The target was the YkgJ family cysteine cluster protein from *Bacteroidales bacterium*; the sequence shown may be one domain of it.

Target: MEKENALQNYIKMRDEVDAHCARLYALHSSHLNCGEGCDKCCMDFGIFPVEYYSIIEQASKDLTKGQQQTSEMDCPFLVDHRCVIYAARPIICRTQGLPLLFMGEEGWELSACELNFNQFDFGEFHQENTFPQDRYNSRLYLINKEFIETLAGKPYQPTDLIPLRQLFQKYLKH

Starting binder: QFKFDLEGFYERNKDLFDGNLEDFVEYAAFKVLQQEKGESLGEILEDEEKAEEFREEIKEWVEEFLEEYLNR

Backbone model:
Amino acid sequence: MEKENALQNYIKMRDEVDAHCARLYALHSSHLNCGEGCDKCCMDFGIFPVEYYSIIEQASKDLTKGQQQTSEMDCPFLVDHRCVIYAARPIICRTQGLPLLFMGEEGWELSACELNFNQFDFGEFHQENTFPQDRYNSRLYLINKEFIETLAGKPYQPTDLIPLRQLFQKYLKH
Amino acid sequence: QFKFDLEGFYERNKDLFDGNLEDFVEYAAFKVLQQEKGESLGEILEDEEKAEEFREEIKEWVEEFLEEYLNR
């Protein structure tokens, strides 16, 4: 697999995620309270190498716009309540705020931001009105596994995650 | 000790792995590790030897599941 092809597979999946999220945002618009001051979902996440390289390719000029955070848990690219690398966001950042369906201890679990769906009956969630986070996570893992095999020296294992702060630190101006 | 619906996870994801059980074990162990919560988990992950032992313990748990489930 060529490096460019593996990265394009990631972009295609990312586009699918965006389309799915757009449909769900429209479907749930009256229950979404995403607004100013919500820092809860912007954390220093670990991302797969394929996402790391995609951000470098797409948003390298914006990486210097980040800031040193007082908490190690806070995302360095959240500045004035806005993501300075918004268009290049990793998958985990694109689905925040939506009702997410994933696998847990006892089977299917639903996760939704506590700021959203405050007067919604959670029993009304089902496969057609939730985001299938677990399936996309699995696809992302496999796409990344293909991607890292294209890198000279094989610097990563399939389970390696790179914290977002590493992008900021690498591109930090003096 | 570990808690994760391995049967449901396998059934929902096996098509993506196309019979590559080694890849499934590695991925499932990765997902189980991501769901682990505890005050000492951070300390475990910062120590390379402890983190490797912890990941190996999870992998063995997943392998035991697969051996029993696929041979039932």

Every structure and every change in binding described here was computed by a model judging predicted interfaces; nothing was measured.

The first mutant was R12V + F30W. After these mutations, the binder was predicted to hold on to the target about as tightly as the template did, so the template stayed. In helix 1, Arg12 had lain against the target's Trp108 and paired its charge with Asp134. Val12 lost that pair but kept Trp108, touched Arg135, and retained its own backbone's hydrogen bond to Arg135. In helix 2, Trp30 kept the target's Phe48 and Thr159 but lost Leu161. Nonpolar contact at position 12 may have offset the missing charge pair.

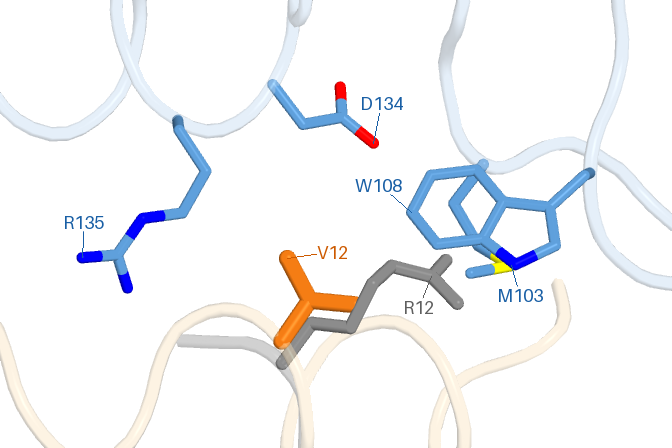
R12V, with the old side chain in gray, the new one in orange, and the target's Met103, Trp108, Asp134 and Arg135 in blue. These views use one predicted model apiece and draw its polar contacts as dashes; a bond that most other predictions lack is treated as absent in the text.

Next came D5G + K31R. If both mutations were made, binding would probably be untouched; the template was kept. Asp5, in the loop before helix 1, had touched Met103 and Gly107 and shared a backbone-to-backbone hydrogen bond with Gly104. Gly5 only grazed Gly104 and Glu105, and the neighboring Phe4 lost Met103. In helix 2, Arg31 formed a salt bridge with the target's Asp134, where Lys31 had merely brushed Asn137. That new charge pair may have made up for the thinner loop contacts.

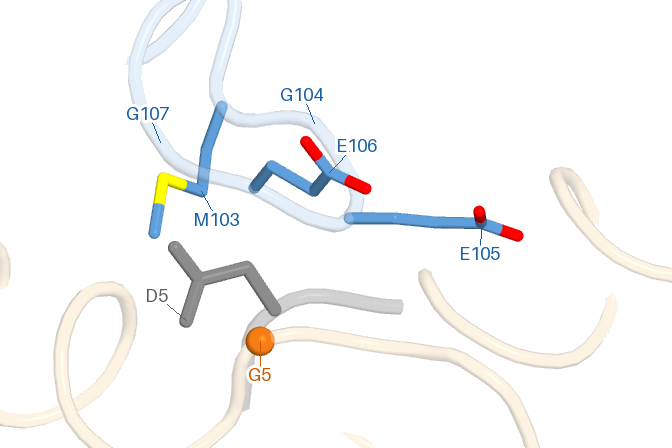
D5G beside the target's Met103, Gly104, Glu105, Glu106 and Gly107.

The third mutant was L16Y + Y27L. Our model suggested that the pair strongly hinders recognition of the target, and the template stayed. Leu16, in helix 1, had rested on the target's Arg135 and Arg139. Tyr27, in helix 2, had lain on Ser138 and Tyr141 and hydrogen-bonded to Ser138, including its backbone. The mutant's placement was too uncertain to read new contacts. Leucine at 27 removed both an aromatic ring and a hydroxyl, but this mutant cannot say which mattered, or whether position 16 was to blame.

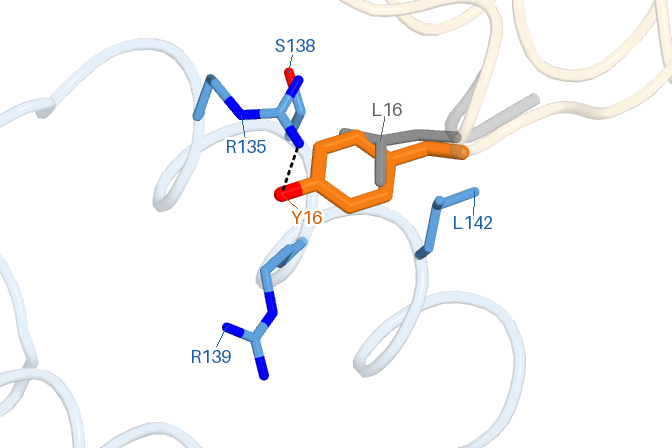
L16Y beside the target's Arg135, Ser138, Arg139 and Leu142.

Then F17I + Q34M. Should these mutations be made, recognition of the target was predicted to deteriorate severely; the template did not change. Phe17, in helix 1, had packed against the target's Leu142, while Gln34, in helix 2, had only skimmed Leu161. No reliable pose showed what replaced them. Isoleucine is nonpolar too, but smaller and without a ring, so it may have covered Leu142 less well.

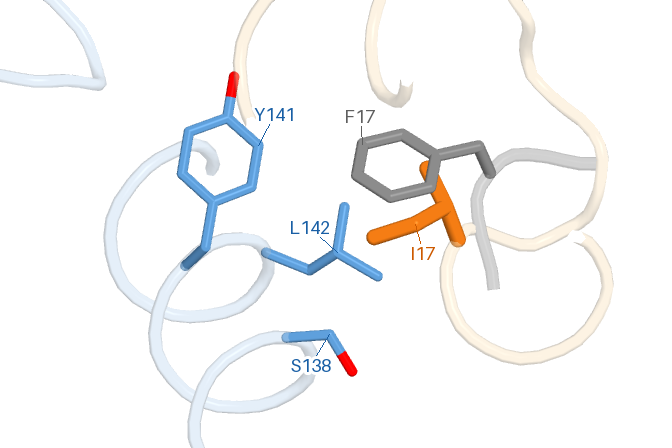
F17I beside the target's Ser138, Tyr141 and Leu142.

D5V + Y27D, applied to this binder, was predicted to yield a much looser binder of the target, and the template stayed. Val5 replaced the loop aspartate near Met103 and Gly107; Asp27 replaced the tyrosine on Ser138 and Tyr141. Once more the pose was too doubtful for its contacts to be trusted. A likely problem was the negative charge put where an aromatic ring had been, though the two mutations were not separated.

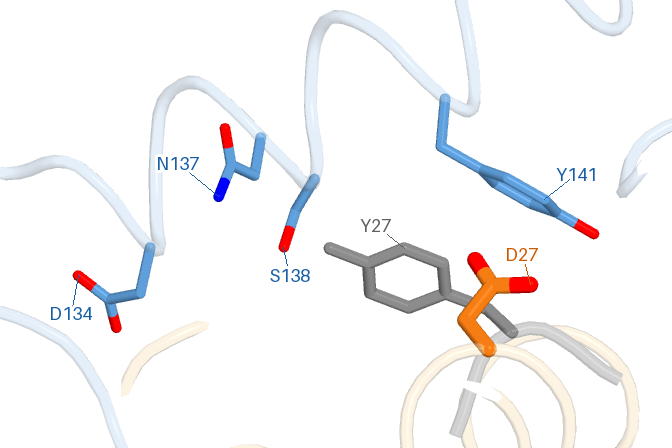
Y27D laid onto the earlier design's pose, beside the target's Asp134, Asn137, Ser138 and Tyr141.

With D5F + F30R, the predicted affinity of the binder for the target fell steeply, leaving the template as it was. Phe5 took the loop position facing Met103 and Gly107. Arg30 replaced a phenylalanine that had sat on Phe48, Thr159 and Leu161. The model did not settle on a dependable arrangement. A positive charge probably suited that largely nonpolar patch poorly, but Phe5 may have contributed.

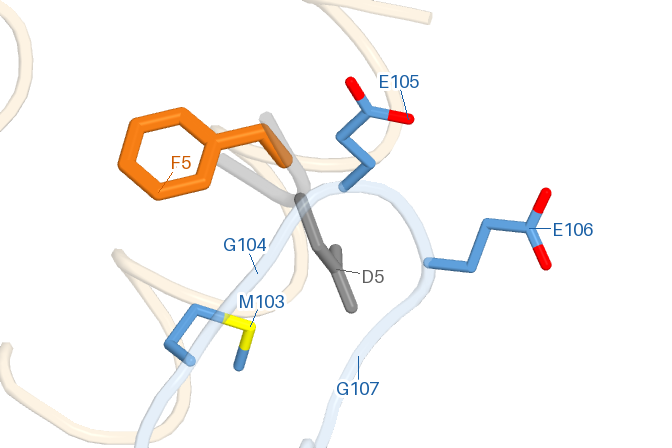
D5F laid onto the earlier design's pose, beside the target's Met103, Gly104, Glu105, Glu106 and Gly107.

The seventh mutant was G8N + Y27F. After these mutations, the binder was predicted to hold on to the target more tightly than the template did, so it became the new template. In helix 1, Asn8 rested on Met103, which Gly8 had only grazed. Phe27 gave up tyrosine's hydrogen bonds to Ser138 but kept Ser138 and Tyr141 and added Asn137. Nearby, Phe17 gained Ser138, Asp23 gained Leu142, and Glu26 gained a hydrogen bond to Tyr141; Asn13 lost its bond to Ser138. The ring seems to have mattered more than the hydroxyl, although Asn8 may share the credit.

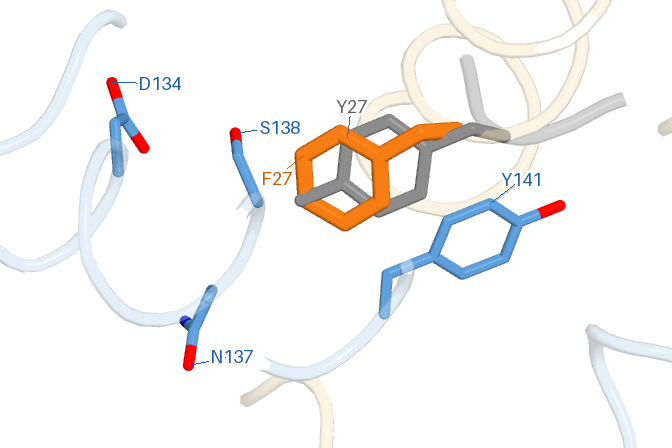
Y27F beside the target's Asp134, Asn137, Ser138 and Tyr141.

On the new template came F30Y + R55Y. If both were made, binding would probably be badly compromised; the template stayed. Tyr30 kept Thr159 but lost Phe48 and Leu161. In helix 3, Tyr55 only grazed Thr159, where Arg55 had packed. Arg12 and Asn13 gained polar contacts with Asp134, and Asn13 one with Ser138, while Lys31 lost its salt bridge to Asp134 and Phe9 lost its contact there. The added hydroxyl may have been unwelcome against nonpolar Phe48 and Leu161.

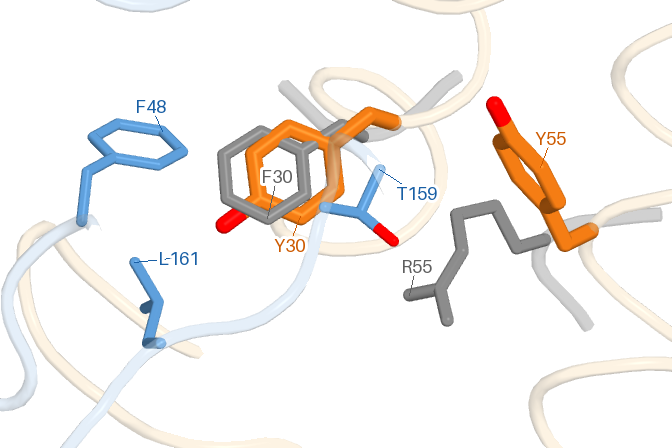
F30Y and R55Y beside the target's Phe48, Thr159 and Leu161.

For R12D + E26W, our model suggested a strong hindrance to recognition of the target, and the template was retained. Asp12 kept both Trp108 and the backbone hydrogen bond to Arg135. Glu26, in helix 2, had bonded to Tyr141 and formed a salt bridge with Lys145; Trp26 dropped both and moved to Thr159. Lys31 gained a hydrogen bond to Met103's backbone. Losing the Glu26 charge pair is a plausible cause, but the reversed charge at 12 cannot be excluded.

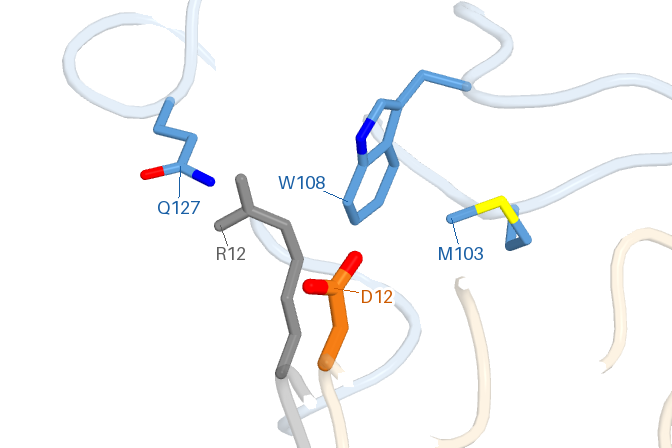
R12D beside the target's Met103, Trp108 and Gln127.

Next, F4H + R12N. Should these be made, recognition of the target was predicted to deteriorate sharply; the template held. Phe4, in the loop, had packed on Met103 and Gly104, but His4 found no lasting contact. Asn12 exchanged Trp108 for Met103 and kept its backbone bond to Arg135. Asp5 turned toward Glu105, losing Met103 and its backbone pairing with Gly104, and Lys3 left Glu105. Replacing nonpolar phenylalanine with a more polar ring may have loosened the loop.

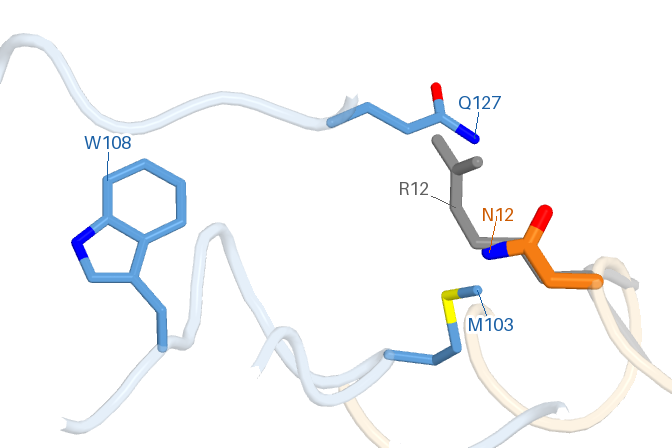
R12N beside the target's Met103, Trp108 and Gln127.

L16I + E39R, applied to this binder, was predicted to yield a tighter binder of the target, and it became the template. Ile16 kept Arg135 and Arg139 and added Ser138. At position 39, in a loop, neither the old glutamate nor the new arginine held a steady contact. Elsewhere, Ile44 reached Pro163, while Gln35 lost a hydrogen bond to Met103's backbone. The extra nonpolar contact at 16 may have helped, but the contacts do not reveal what Arg39 contributed.

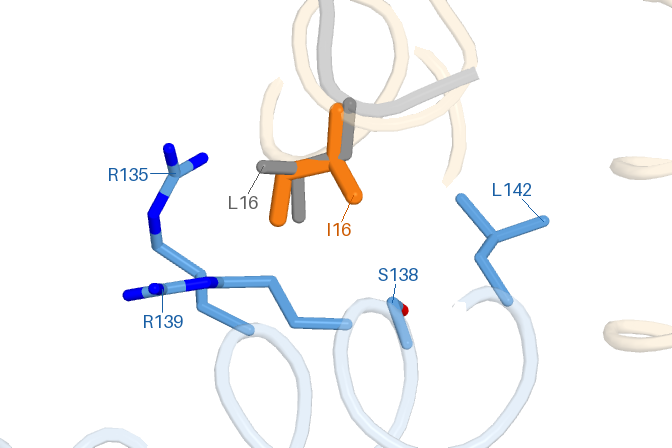
L16I beside the target's Arg135, Ser138, Arg139 and Leu142.

With D5F + K31L, the predicted affinity of the binder for the target fell, clearly though not drastically, and the template was kept. Asp5 had by now paired backbones with Gly104 and Glu105 and bonded through its side chain to Gly107's backbone. Phe5 kept only packing, on Met103 and Gly104. Leu31 held nothing steadily, where Lys31 had paired with Asp134 and bonded to Met103's backbone. Arg12 picked up a salt bridge to Asp134, but Lys3 and Phe4 lost their contacts. Leucine's lack of charge opposite Asp134 probably counted against it.

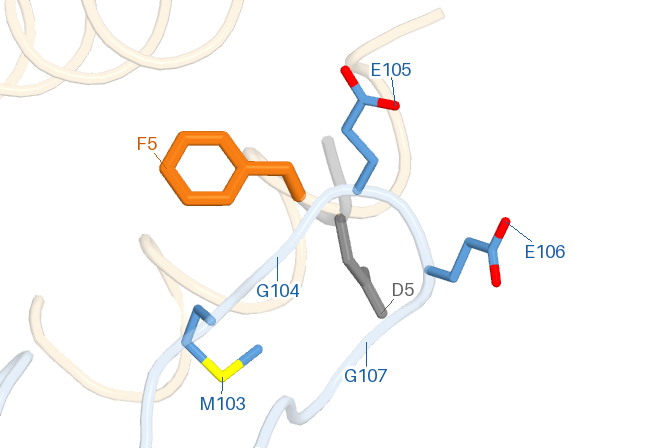
D5F beside the target's Met103, Gly104, Glu105, Glu106 and Gly107.

The next mutant was N13T + F17Q. After these mutations, the binder was predicted to hold on to the target far more loosely than the template did, so the template stayed. Thr13 made the same faint contacts as Asn13, with Asp134, Arg135 and Ser138. Gln17 lost Ser138 and only skimmed Leu142. Asp5 lost its bond to Gly107, and Asp23 its packing on Lys145. A polar side chain was probably a poor substitute for phenylalanine against Leu142.

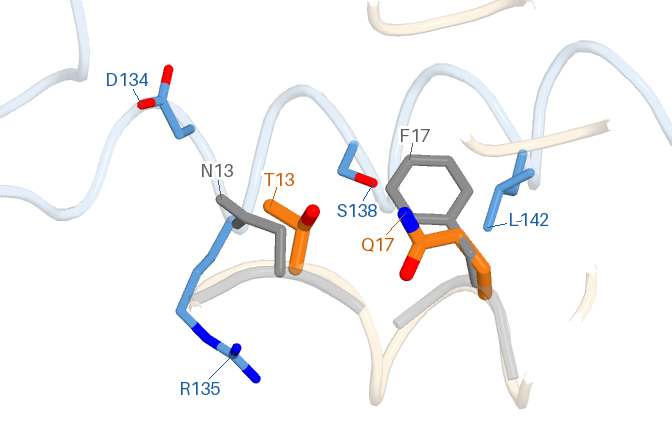
N13T and F17Q beside the target's Asp134, Arg135, Ser138 and Leu142.

Then D5A + R55F. If both were made, binding would probably be heavily compromised; the template stayed. Ala5 kept Met103 but lost the hydrogen bonds to Gly104, Glu105 and Gly107. Phe55 still packed on Thr159, while Lys3 and Phe4 lost their listed contacts. The contacts do not fully explain the size of the drop: D5G had also thinned this loop at no predicted cost, though beside K31R and on an earlier template.

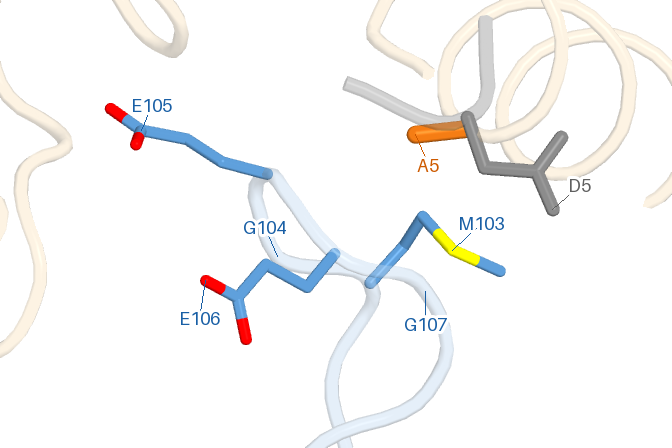
D5A beside the target's Met103, Gly104, Glu105, Glu106 and Gly107.

For F9D + D23R, our model suggested that recognition of the target is severely hindered, and the template was unchanged. Phe9, in helix 1, had packed on Met103 and Asp134; Asp23, in helix 2, had packed on Leu142 and Lys145 and formed a salt bridge with Lys145. The new pose could not be resolved with confidence. Both mutations set like charges near each other, Asp9 by Asp134 and Arg23 by Lys145, so repulsion is a reasonable suspect.

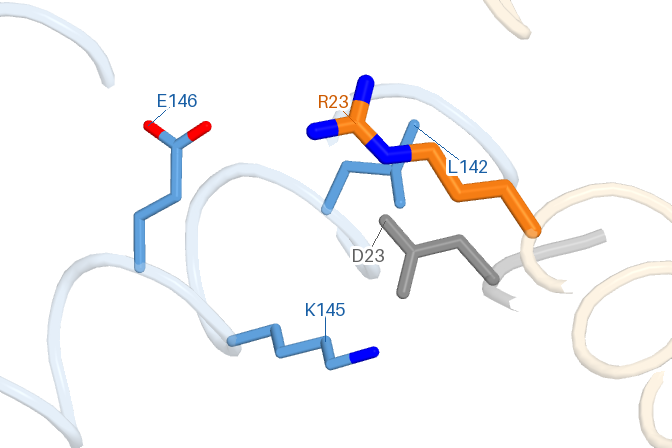
D23R beside the target's Leu142, Lys145 and Glu146.

Next, K3Y + I16Y. Should these be made, recognition of the target was predicted to deteriorate greatly; the template stayed. Tyr3, in the loop, still packed on Glu105. Tyr16 gained a hydrogen bond to Arg135 and kept Arg139 but lost Ser138. Arg12 and Asn13 gained polar contacts with Asp134, whereas Lys31 lost its salt bridge there and Phe4 lost Gly104. Tyrosine's bulk may have disturbed the packing around position 16.

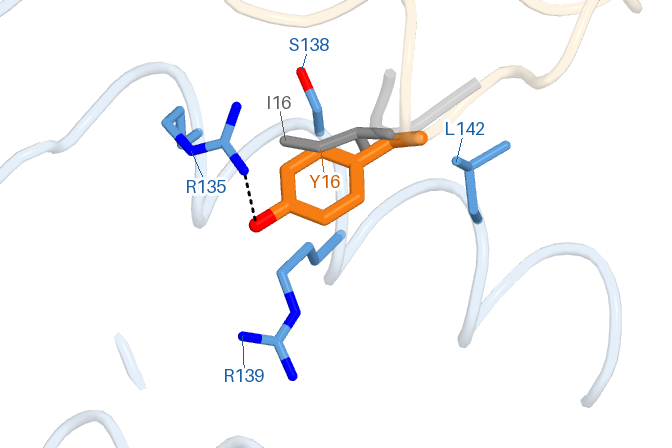
I16Y beside the target's Arg135, Ser138, Arg139 and Leu142.

Last came R12M + K31R, which, applied to this binder, was predicted to yield a binder of the target equivalent to the template, so the template stood. Met12 lost Trp108 but kept its backbone bond to Arg135. Arg31 preserved both the salt bridge to Asp134 and the hydrogen bond to Met103's backbone. Asp5 gained Glu106, and Phe4 lost Gly104. Keeping the positive charge at 31 may explain why so little changed.

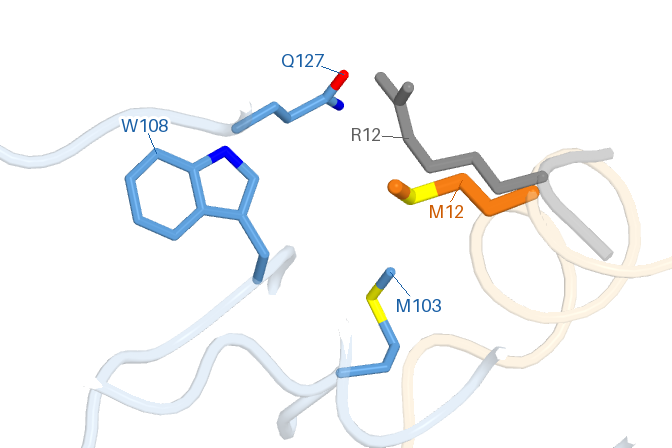
R12M beside the target's Met103, Trp108 and Gln127.

The best design overall was therefore the template set by L16I + E39R, which also carried G8N + Y27F. It was predicted to bind better than the starting binder.

Final binder: QFKFDLENFYERNKDIFDGNLEDFVEFAAFKVLQQEKGRSLGEILEDEEKAEEFREEIKEWVEEFLEEYLNR

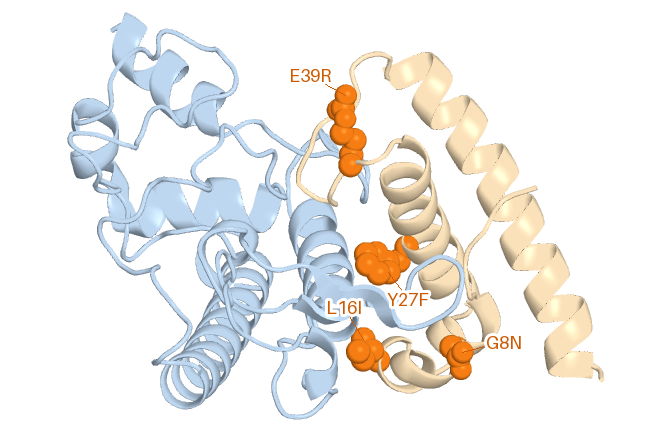
The whole final complex, with the target in pale blue, the binder in pale orange, and the side chains that differ from the start as orange spheres.

What does this target want from a binder? The predictions favor a nonpolar core with charges matched around it. Since the mutations came in pairs, most of these lessons are provisional.

In helix 2, position 30 favored a large nonpolar ring against Phe48, Thr159 and Leu161: tryptophan was tolerated, while tyrosine and arginine appeared in large losses. Position 27 favored an aromatic ring on Ser138 and Tyr141, with phenylalanine part of an improvement and leucine and aspartate part of large losses. In helix 1, Phe17 was best kept against Leu142, since neither isoleucine nor glutamine accompanied a good result. Position 16 favored leucine or isoleucine beside Arg135 and Arg139; tyrosine accompanied a large loss both times. Phe4 and Phe9 looked worth keeping near Met103.

Charge should complement the target: lysine or arginine at 31 facing Asp134, and Asp23 and Glu26 facing Lys145. Position 12 was more forgiving, accepting valine and methionine, though aspartate and asparagine came with large losses. Asp5 was the safest choice in the loop; glycine was tolerated once, while valine, phenylalanine and alanine all accompanied losses. Asn8 and Arg39 arrived with improvements, but neither was tested alone.

Above all, the predictions advise against putting polar or charged groups into the patch around Phe48 and Leu161, and against placing like charges beside Asp134 or Lys145.